# Side-chain preferences of a minibinder against Immunity protein 50

The target was Immunity protein 50 from Hyphomicrobiales, possibly represented by just one domain. Its site combined the N-terminal helix with nearby strands and loops, offering hydrophobic, polar and acidic side chains to a helical minibinder of 91 residues.

Target sequence: MVWSMDEILQIRVRAQQELAASLADIPGGRDVLDWFDGPPEFGDAEIVSLHLDRRGPITLRIALDHCGKSAIFVFDLAAWIDTDLRGFSHQNVISGLTLRRAEEREVQPWELGVGCRPGEWTIELGPCFGAYGTIRADIARIVIEQVPDA

Starting binder sequence: SEEADELFREMTSVHLERVRKRAPDDPDPKGRLLALMREIVEELGELDPKVAKVAEGYVEASEATDDVAEQLDNLEVILFLYYKYAFEKLR

This is the structural model for those sequences.
């Protein structure tokens, strides 16, 4: 198969447009778009933490230095969560981040807690060096934390 | 085309540089690099088993050496194959 340059660039542009559209549908996502001041790109970002608490907050924290700016993006996750992250360690660099509406699948009753439903979003964290994988959840909001100078 | 391959080389170079910046500070660089390579080879196997078989040779070469620079050279080849064939999944 021979790829033209135009086809490859179109695929990359489409991926960025899909991420932007998904962010626009999430509370706080437009602030993320404004922060980038351009197409969103999470390559070279780091997974700071995934906090799981059955009675408290569930958060995913992603740090990024981009064009001279630094931020931590905090994803407040809600509802039933299904996580498949591998290789979490002291350093977790991702090749990219995608947000897609979760594909419908049959979820058995024993997979859900009482009063829970499957999450609407799949967060894909591409492998680069360290942790990678997917998280399925509702995303209640995304908050941008300022990174204080050291 | 040659232009497309050049884009794949650029994508590979960006990814490889991100790894190269961090691998020396890892307490187990060989283990971490092999884990990444094996994940990519598994993905390649779903796309094209013959390409995955080629990539497996580079994993084996990386396992046979403790030289991180050689492991990174092997990763470069595996990443190029990944980017070139991953676009088949995006169609």
């Amino acid at each position: 198969m021979v790829w033209s340059m135009d086809e490859i660039l179109q695929i990359r542009v489409r991926a960025q447009q899909e991420l932007a559209a998904s962010l626009a549908d999430i509370p706080g996502g437009r602030d993320v778009l404004d922060w980038f001041d351009g197409p969103p790109e999470f390559g070279d970002a780091e997974i700071v933490s995934l906090h799981l608490d059955r009675r408290g907050p569930i958060t995913l924290r992603i740090a990024l230095d981009h064009c001279g700016k630094s931020a931590i993006f905090v994803f407040d996750l809600a509802a039933w969560i299904d996580t498949d992250l591998r290789g979490f360690s002291h350093q977790n660099v991702i090749s990219g981040l995608t947000l897609r509406r979760a594909e419908e699948r049959e979820v058995q009753p024993w997979e859900l807690g009482v009063g829970c439903r499957p999450g609407e979003w799949t967060i894909e964290l591409g492998p680069c060096f360290g942790a990678y994988g997917t998280i399925r959840a509702d995303i209640a909001r995304i908050v941008i934390e300022q990174v204080p100078d050291a | 085309s040659e232009e497309a391959d050049e884009l794949f080389r650029e994508m590979t170079s960006v990814h490889l540089e991100r790894v190269r910046k961090r691998a020396p500070d890892d307490p187990d660089p060989k283990g971490r690099l092999l884990a990444l390579m094996r994940e990519i080879v598994e993905e390649l196997g779903e796309l094209d088993p013959k390409v995955a078989k080629v990539a497996e040779g580079y994993v084996e070469a990386s396992e046979a050496t403790d030289d991180v620079a050689e492991q990174l050279d092997n990763l470069e080849v595996i990443l190029f194959l990944y980017y070139k064939y991953a676009f088949e999944k995006l169609r």

In the starting model, the binder's first two helices lay against the target loop spanning Pro127 to Phe129 and its neighbors, including Asp44. Both ends of the binder met the target's N-terminal region, around Trp3 and Ile8. Each variant was built from and compared with the best design so far, called the reference. All structures and binding effects described here were computed, and none was measured.

## The first helix and its adjoining loop

V19F was strongly disfavored by the calculation. Val19, in the binder's first helix, had rested against target Cys128 and Phe129, whereas the phenylalanine variant could not be placed on the target with confidence. Both side chains are hydrophobic, so the larger ring may simply have lacked room.

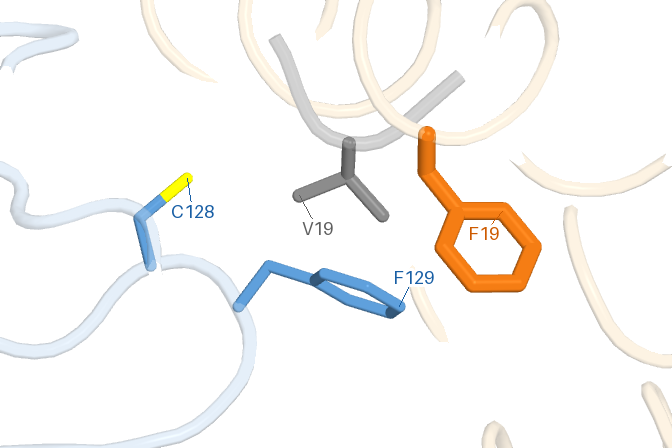
V19F beside target Cys128 and Phe129, with the old side chain in gray, the new one in orange and target residues in blue. Each close-up shows one of several predicted models, with close polar atoms joined by dashes; the text counts only contacts that most of the models share.

P27S came out far behind in the prediction. Binder Pro27, in the loop after the first helix, had leaned on target His90, and with serine no reliable complex emerged. Proline restricts the backbone as well as supplying a nonpolar surface, and losing either property could have unsettled the loop.

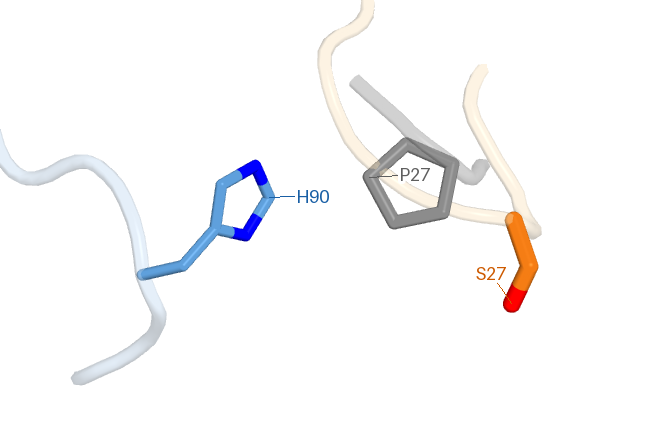
P27S overlaid on the earlier pose, near target His90.

With R18Y, predicted affinity was higher, and the variant became the reference. In the first helix, Tyr18 lay against target Gly43, Asp44 and Cys128, as the arginine had. Elsewhere, binder Phe87 reached target Arg12, while binder His15 and Val19 left Cys128 and binder Arg22 lost its salt bridge to target Glu46. These shifts did not clearly explain the gain, although a flat ring may cover the exposed backbone near a glycine better than a flexible, charged chain.

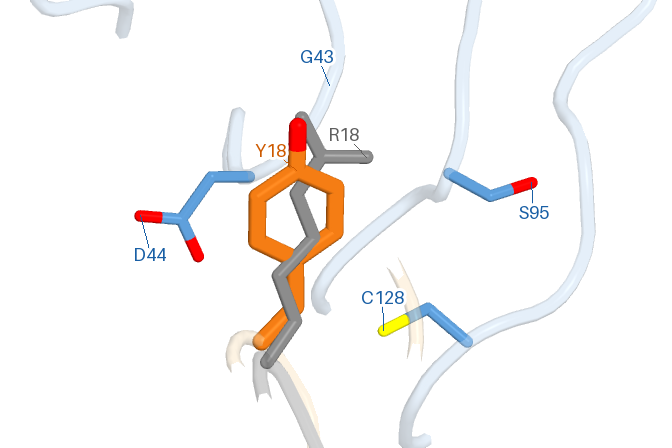
R18Y among target Gly43, Asp44, Ser95 and Cys128.

## Charged positions and the target loop at Phe129

K84S ranked far lower. Lys84, in the binder's fourth helix, had only grazed target Trp3, yet the serine variant had no dependable binding geometry. So faint a contact could not account for the result. Serine's weaker tendency to form helices may have mattered.

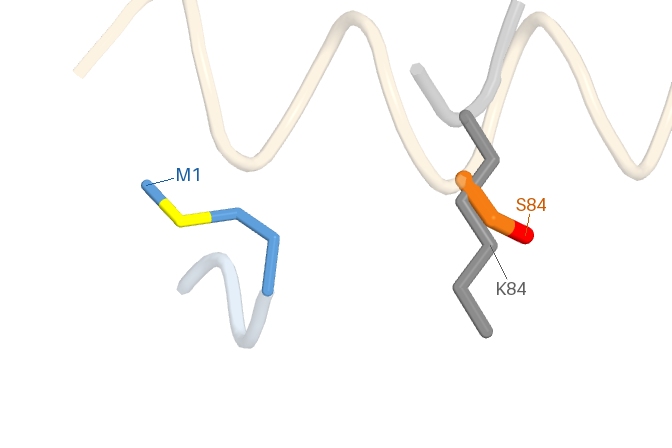
K84S overlaid on the earlier pose, near target Met1.

Predicted affinity was much lower for R22K. From the first helix, binder Arg22 had formed a salt bridge with target Asp44 while lying against Gln91, Val93 and Phe129. Lysine preserved the charge, but the placement of the binder became uncertain. The position probably depended on arginine's broad, planar guanidinium group, which can pair with a carboxylate and pack against neighbors at once.

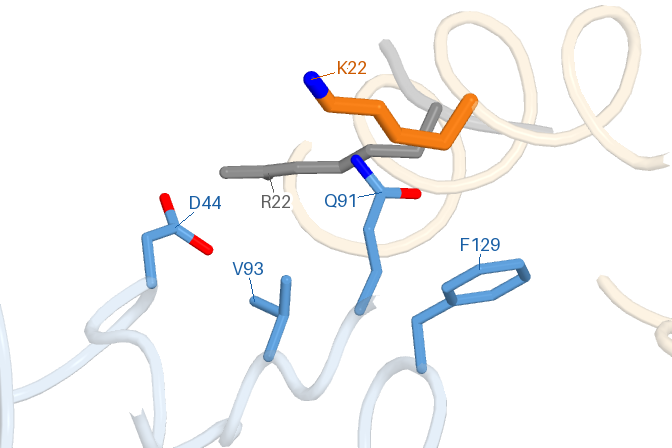
R22K with target Asp44, Gln91, Val93 and Phe129.

The calculation heavily disfavored E39R. Glu39, in the binder's second helix, had touched target Pro127 and Tyr132 and hydrogen-bonded to the tyrosine. No trustworthy arrangement was found with arginine, which is longer, oppositely charged and unable to replace a carboxylate as a hydrogen-bond acceptor.

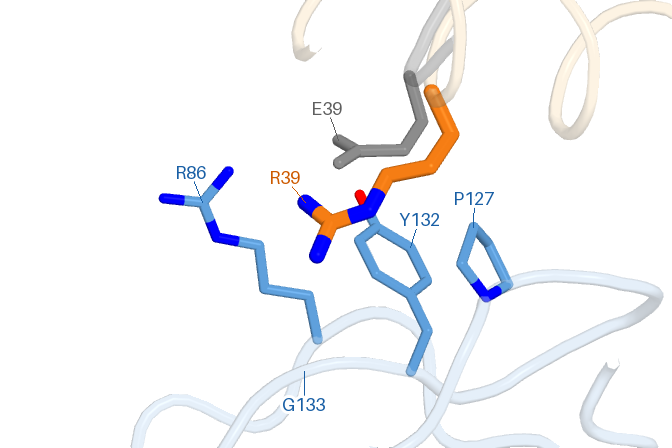
E39R overlaid on the earlier pose, with target Arg86, Pro127, Tyr132 and Gly133.

V19F, now made in the Tyr18 background, ranked far below the reference. Binder Val19 here contacted only target Phe129, and the larger residue again left the complex poorly defined. The repeat suggested that space was limited whichever residue occupied binder position 18.

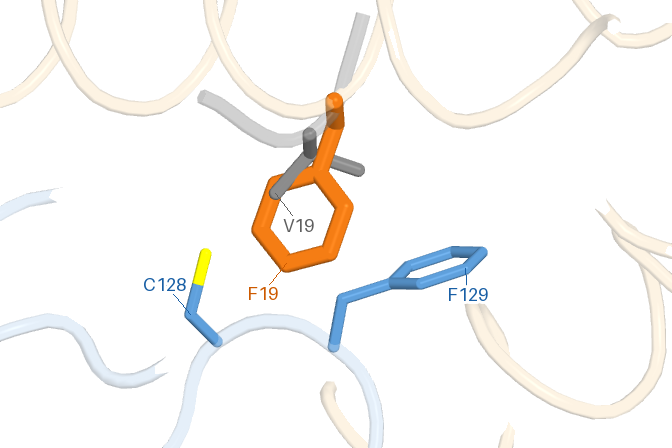
V19F overlaid on the Tyr18 design's pose, beside target Cys128 and Phe129.

R32K came out ahead in the prediction and was carried forward. Lys32, in the second helix, kept the arginine's hydrogen bonds to target Ser89 and the Gln91 backbone, stayed against Phe129 and also touched Gly130. Binder Asp26 gained a hydrogen bond to target Gln91 and binder Leu33 met Phe129, although binder Glu39 lost contact with Pro127. The slimmer amine may have let this region settle closer to the target. The same substitution thus had opposite predicted effects at binder positions 22 and 32.

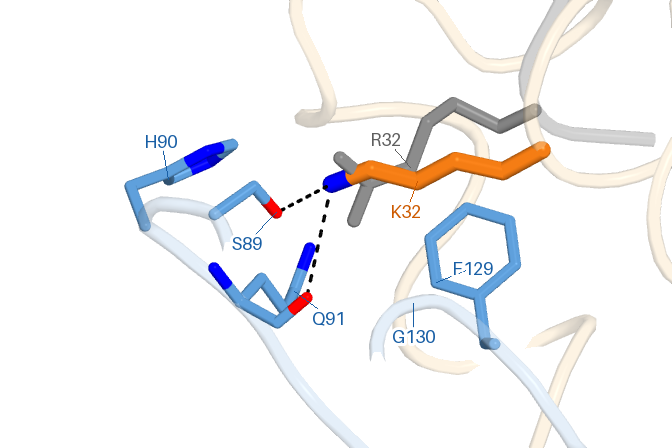
R32K among target Ser89, His90, Gln91, Phe129 and Gly130.

## The contact faces of the first and second helices

L7F+Y18R+K32E was disfavored in the calculation by a wide margin. In the first helix, binder Leu7 had touched target Ile8 and Leu9, whereas Phe7 met Met5, Ile8 and Arg12. The restored Arg18 kept the tyrosine's partners. Binder Glu32 still bonded to target Ser89 and touched Phe129, but lost Gly130 and the hydrogen bond to the Gln91 backbone, plausibly because a carboxylate cannot donate to a carbonyl. Binder Arg22 picked up a backbone hydrogen bond with Gln91, and binder Ala23 left Phe129. Undoing the favored tyrosine probably contributed, but the cost could not be divided among the changes.

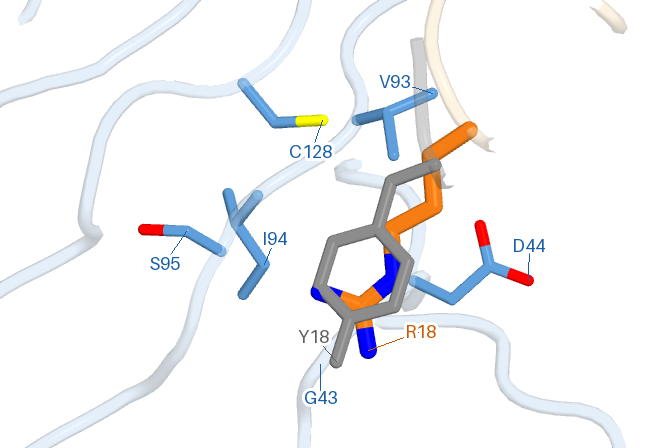
Y18R, one change in this variant, with target Gly43, Asp44, Ser95 and Cys128 among its neighbors.

H15Q+E39V also fell well behind in the prediction. Binder His15 had lain against target Cys128, and binder Glu39 had hydrogen-bonded to target Tyr132. The variant yielded no convincing complex. Valine, like arginine before it, could not accept that hydrogen bond, though the loss of the histidine ring might equally have been responsible.

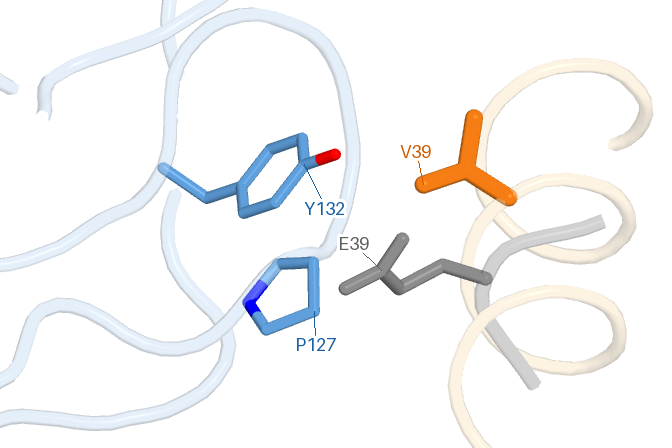
E39V overlaid on the earlier pose, near target Pro127 and Tyr132.

## The rim of the interface and the binder's tail

E6A+P29A+L90A ranked higher and became the reference. Binder position 6, in the first helix, had no persistent target contact before or after, and position 29, in the second, only brushed target Phe129 in both forms. In the tail, Ala90 kept the leucine's contact with target Ile11. Binder Arg22 regained its salt bridge to target Glu46. Alanine favors helices, so the benefit may have come indirectly through the binder's fold, but no single change could be credited.

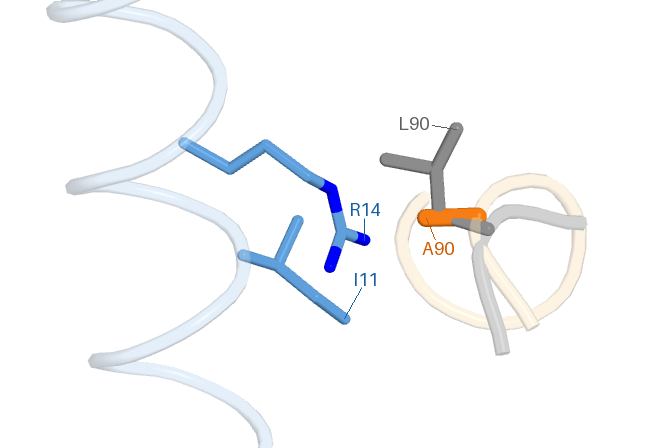
L90A beside target Ile11 and Arg14.

The calculation favored D26A+R91V, and both changes were kept. In the loop after the first helix, Ala26 gave up the aspartate's hydrogen bonds to target His90 and Gln91 but stayed on Phe129. The binder's terminal Arg91 had bonded to the target Val2 backbone, touched Trp3 and formed a salt bridge with Glu7, whereas Val91 lay against target Arg12. Binder His15 gained contact with target Ser95 and a hydrogen bond to the Pro127 backbone, and binder Glu88 moved from target Met1 to Trp3. Polar bonds at an exposed rim compete with water, so those surrendered may have been worth less than the improved seating of the first helix.

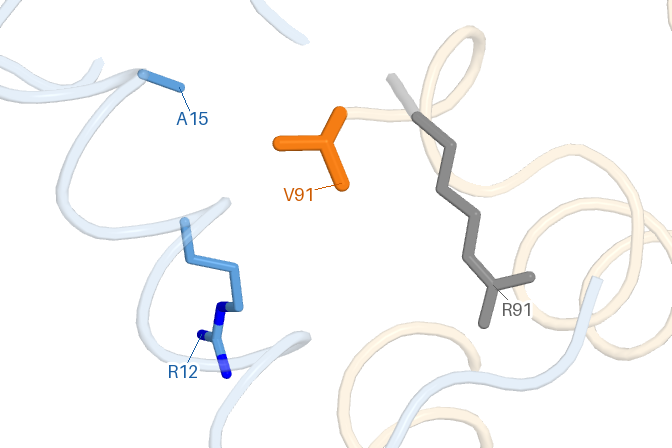
R91V near target Arg12 and Ala15, with the earlier binder superposed.

For A29V+E88I, predicted affinity was far lower. Binder Val29 lost the alanine's faint contact with target Phe129, and Ile88 in the tail only skimmed target Trp3 and Ile11, where glutamate had rested on Trp3. Binder Phe87 gained contact with target Arg12, but binder His15 lost both its Ser95 contact and its Pro127 bond, and binder Val19 left Cys128. The added hydrophobic side chains found little to bury against, and either might have displaced the first helix.

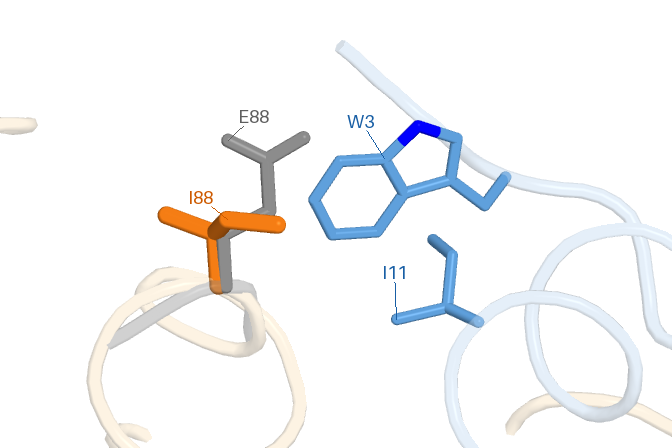
E88I beside target Trp3 and Ile11.

## The binder residues around target Phe129

R22V+K32P came out a long way behind in the prediction. Binder Arg22 had paired with target Asp44 and Glu46, bonded to the Asp44 backbone and packed against Gln91, Val93 and Phe129. Binder Lys32 had bonded to target Ser89 and Gln91. Neither replacement could supply those side-chain bonds, and proline risked distorting the second helix. The variant had no well-defined position on the target, and either change might have sufficed.

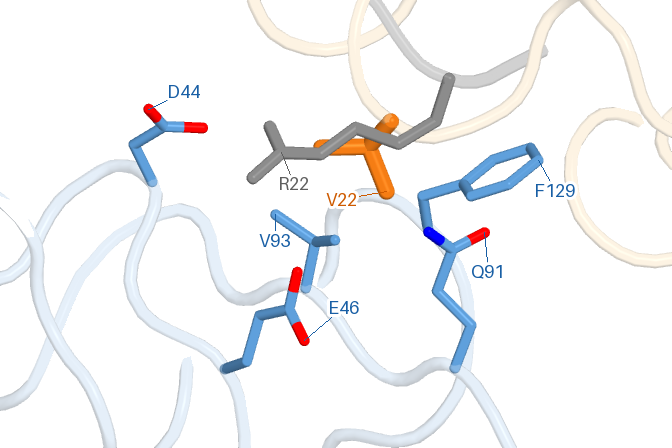
R22V overlaid on the earlier pose, with target Asp44, Glu46, Gln91, Val93 and Phe129.

V19R+A23P+E88D ranked much lower. Binder Val19 had touched target Cys128 and Phe129, Ala23 had touched Phe129, and Glu88 had lain on target Trp3. The model could not settle on a complex. A bulky charge in a nonpolar contact and a proline in the first helix were both plausible causes, and the shorter acid in the tail could not be judged separately.

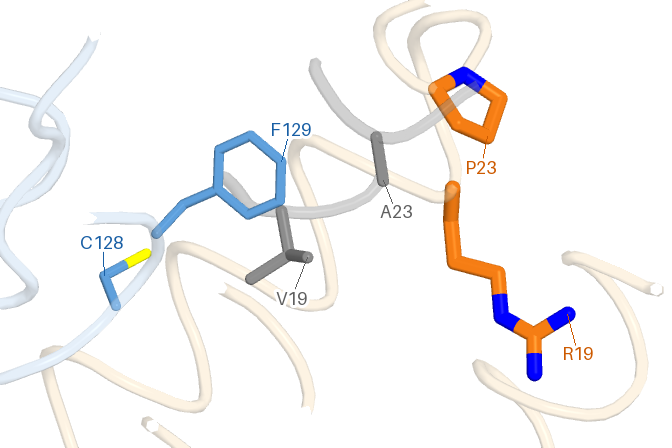
V19R and A23P overlaid on the earlier pose, beside target Cys128 and Phe129.

V19S+A29M was sharply disfavored by the calculation. Serine removed the nonpolar surface that binder Val19 had presented to target Cys128 and Phe129, while methionine added bulk where binder Ala29 had just reached Phe129. No credible binding mode remained. Although the changes were not separated, all the variants at position 19 were consistent with a need for a compact hydrophobic residue.

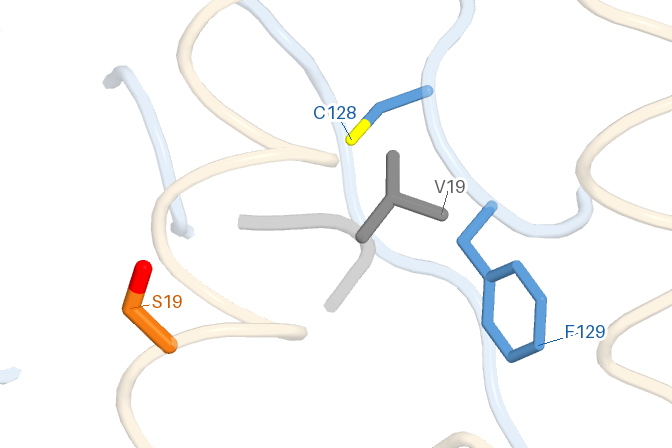
V19S overlaid on the earlier pose, beside target Cys128 and Phe129.

## What the target wants from a binder

The best design carried E6A+R18Y+D26A+P29A+R32K+L90A+R91V. It ranked far above the start in the prediction, and its interface was modelled with confidence.

Final binder sequence: SEEADALFREMTSVHLEYVRKRAPDAPDAKGKLLALMREIVEELGELDPKVAKVAEGYVEASEATDDVAEQLDNLEVILFLYYKYAFEKAV

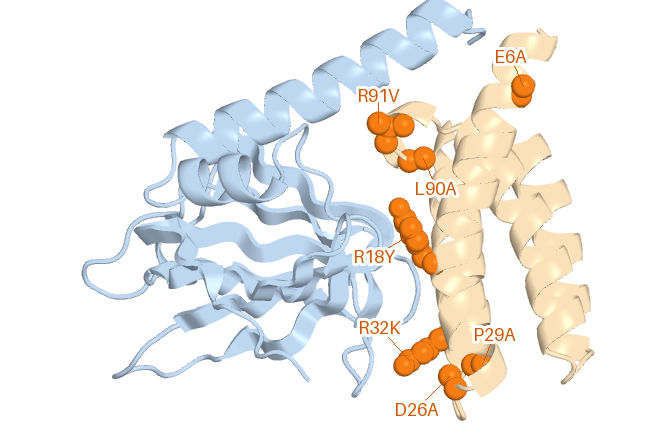
The final complex, with the target in pale blue, the binder in pale orange and side chains differing from the start as orange spheres.

The predictions favored enclosing the target's Pro127 to Phe129 loop with compact nonpolar side chains, supplied by binder Val19, Ala23, Ala26, Leu33 and Leu36. Beside this patch they preferred tyrosine at binder position 18 over target Gly43, arginine at 22 for target Asp44 and Glu46, lysine at 32 for target Ser89 and the Gln91 backbone, and glutamate at 39 for target Tyr132. Binder His15 added a hydrogen bond to the Pro127 backbone. Binder Leu7, Phe8 and Phe87 covered the hydrophobic surface around target Ile8, though their individual contributions were not isolated.

Small residues at binder positions 6, 26, 29, 90 and 91 were favored as parts of combined changes. The calculations argued against a large ring at 19, lysine at 22, arginine at 39 and serine in place of Pro27 or Lys84. With less certainty, because the changes came in groups, they also discouraged polar residues at 19, an acid at 32, added bulk at 29, isoleucine at 88 and new prolines in the contacting helices.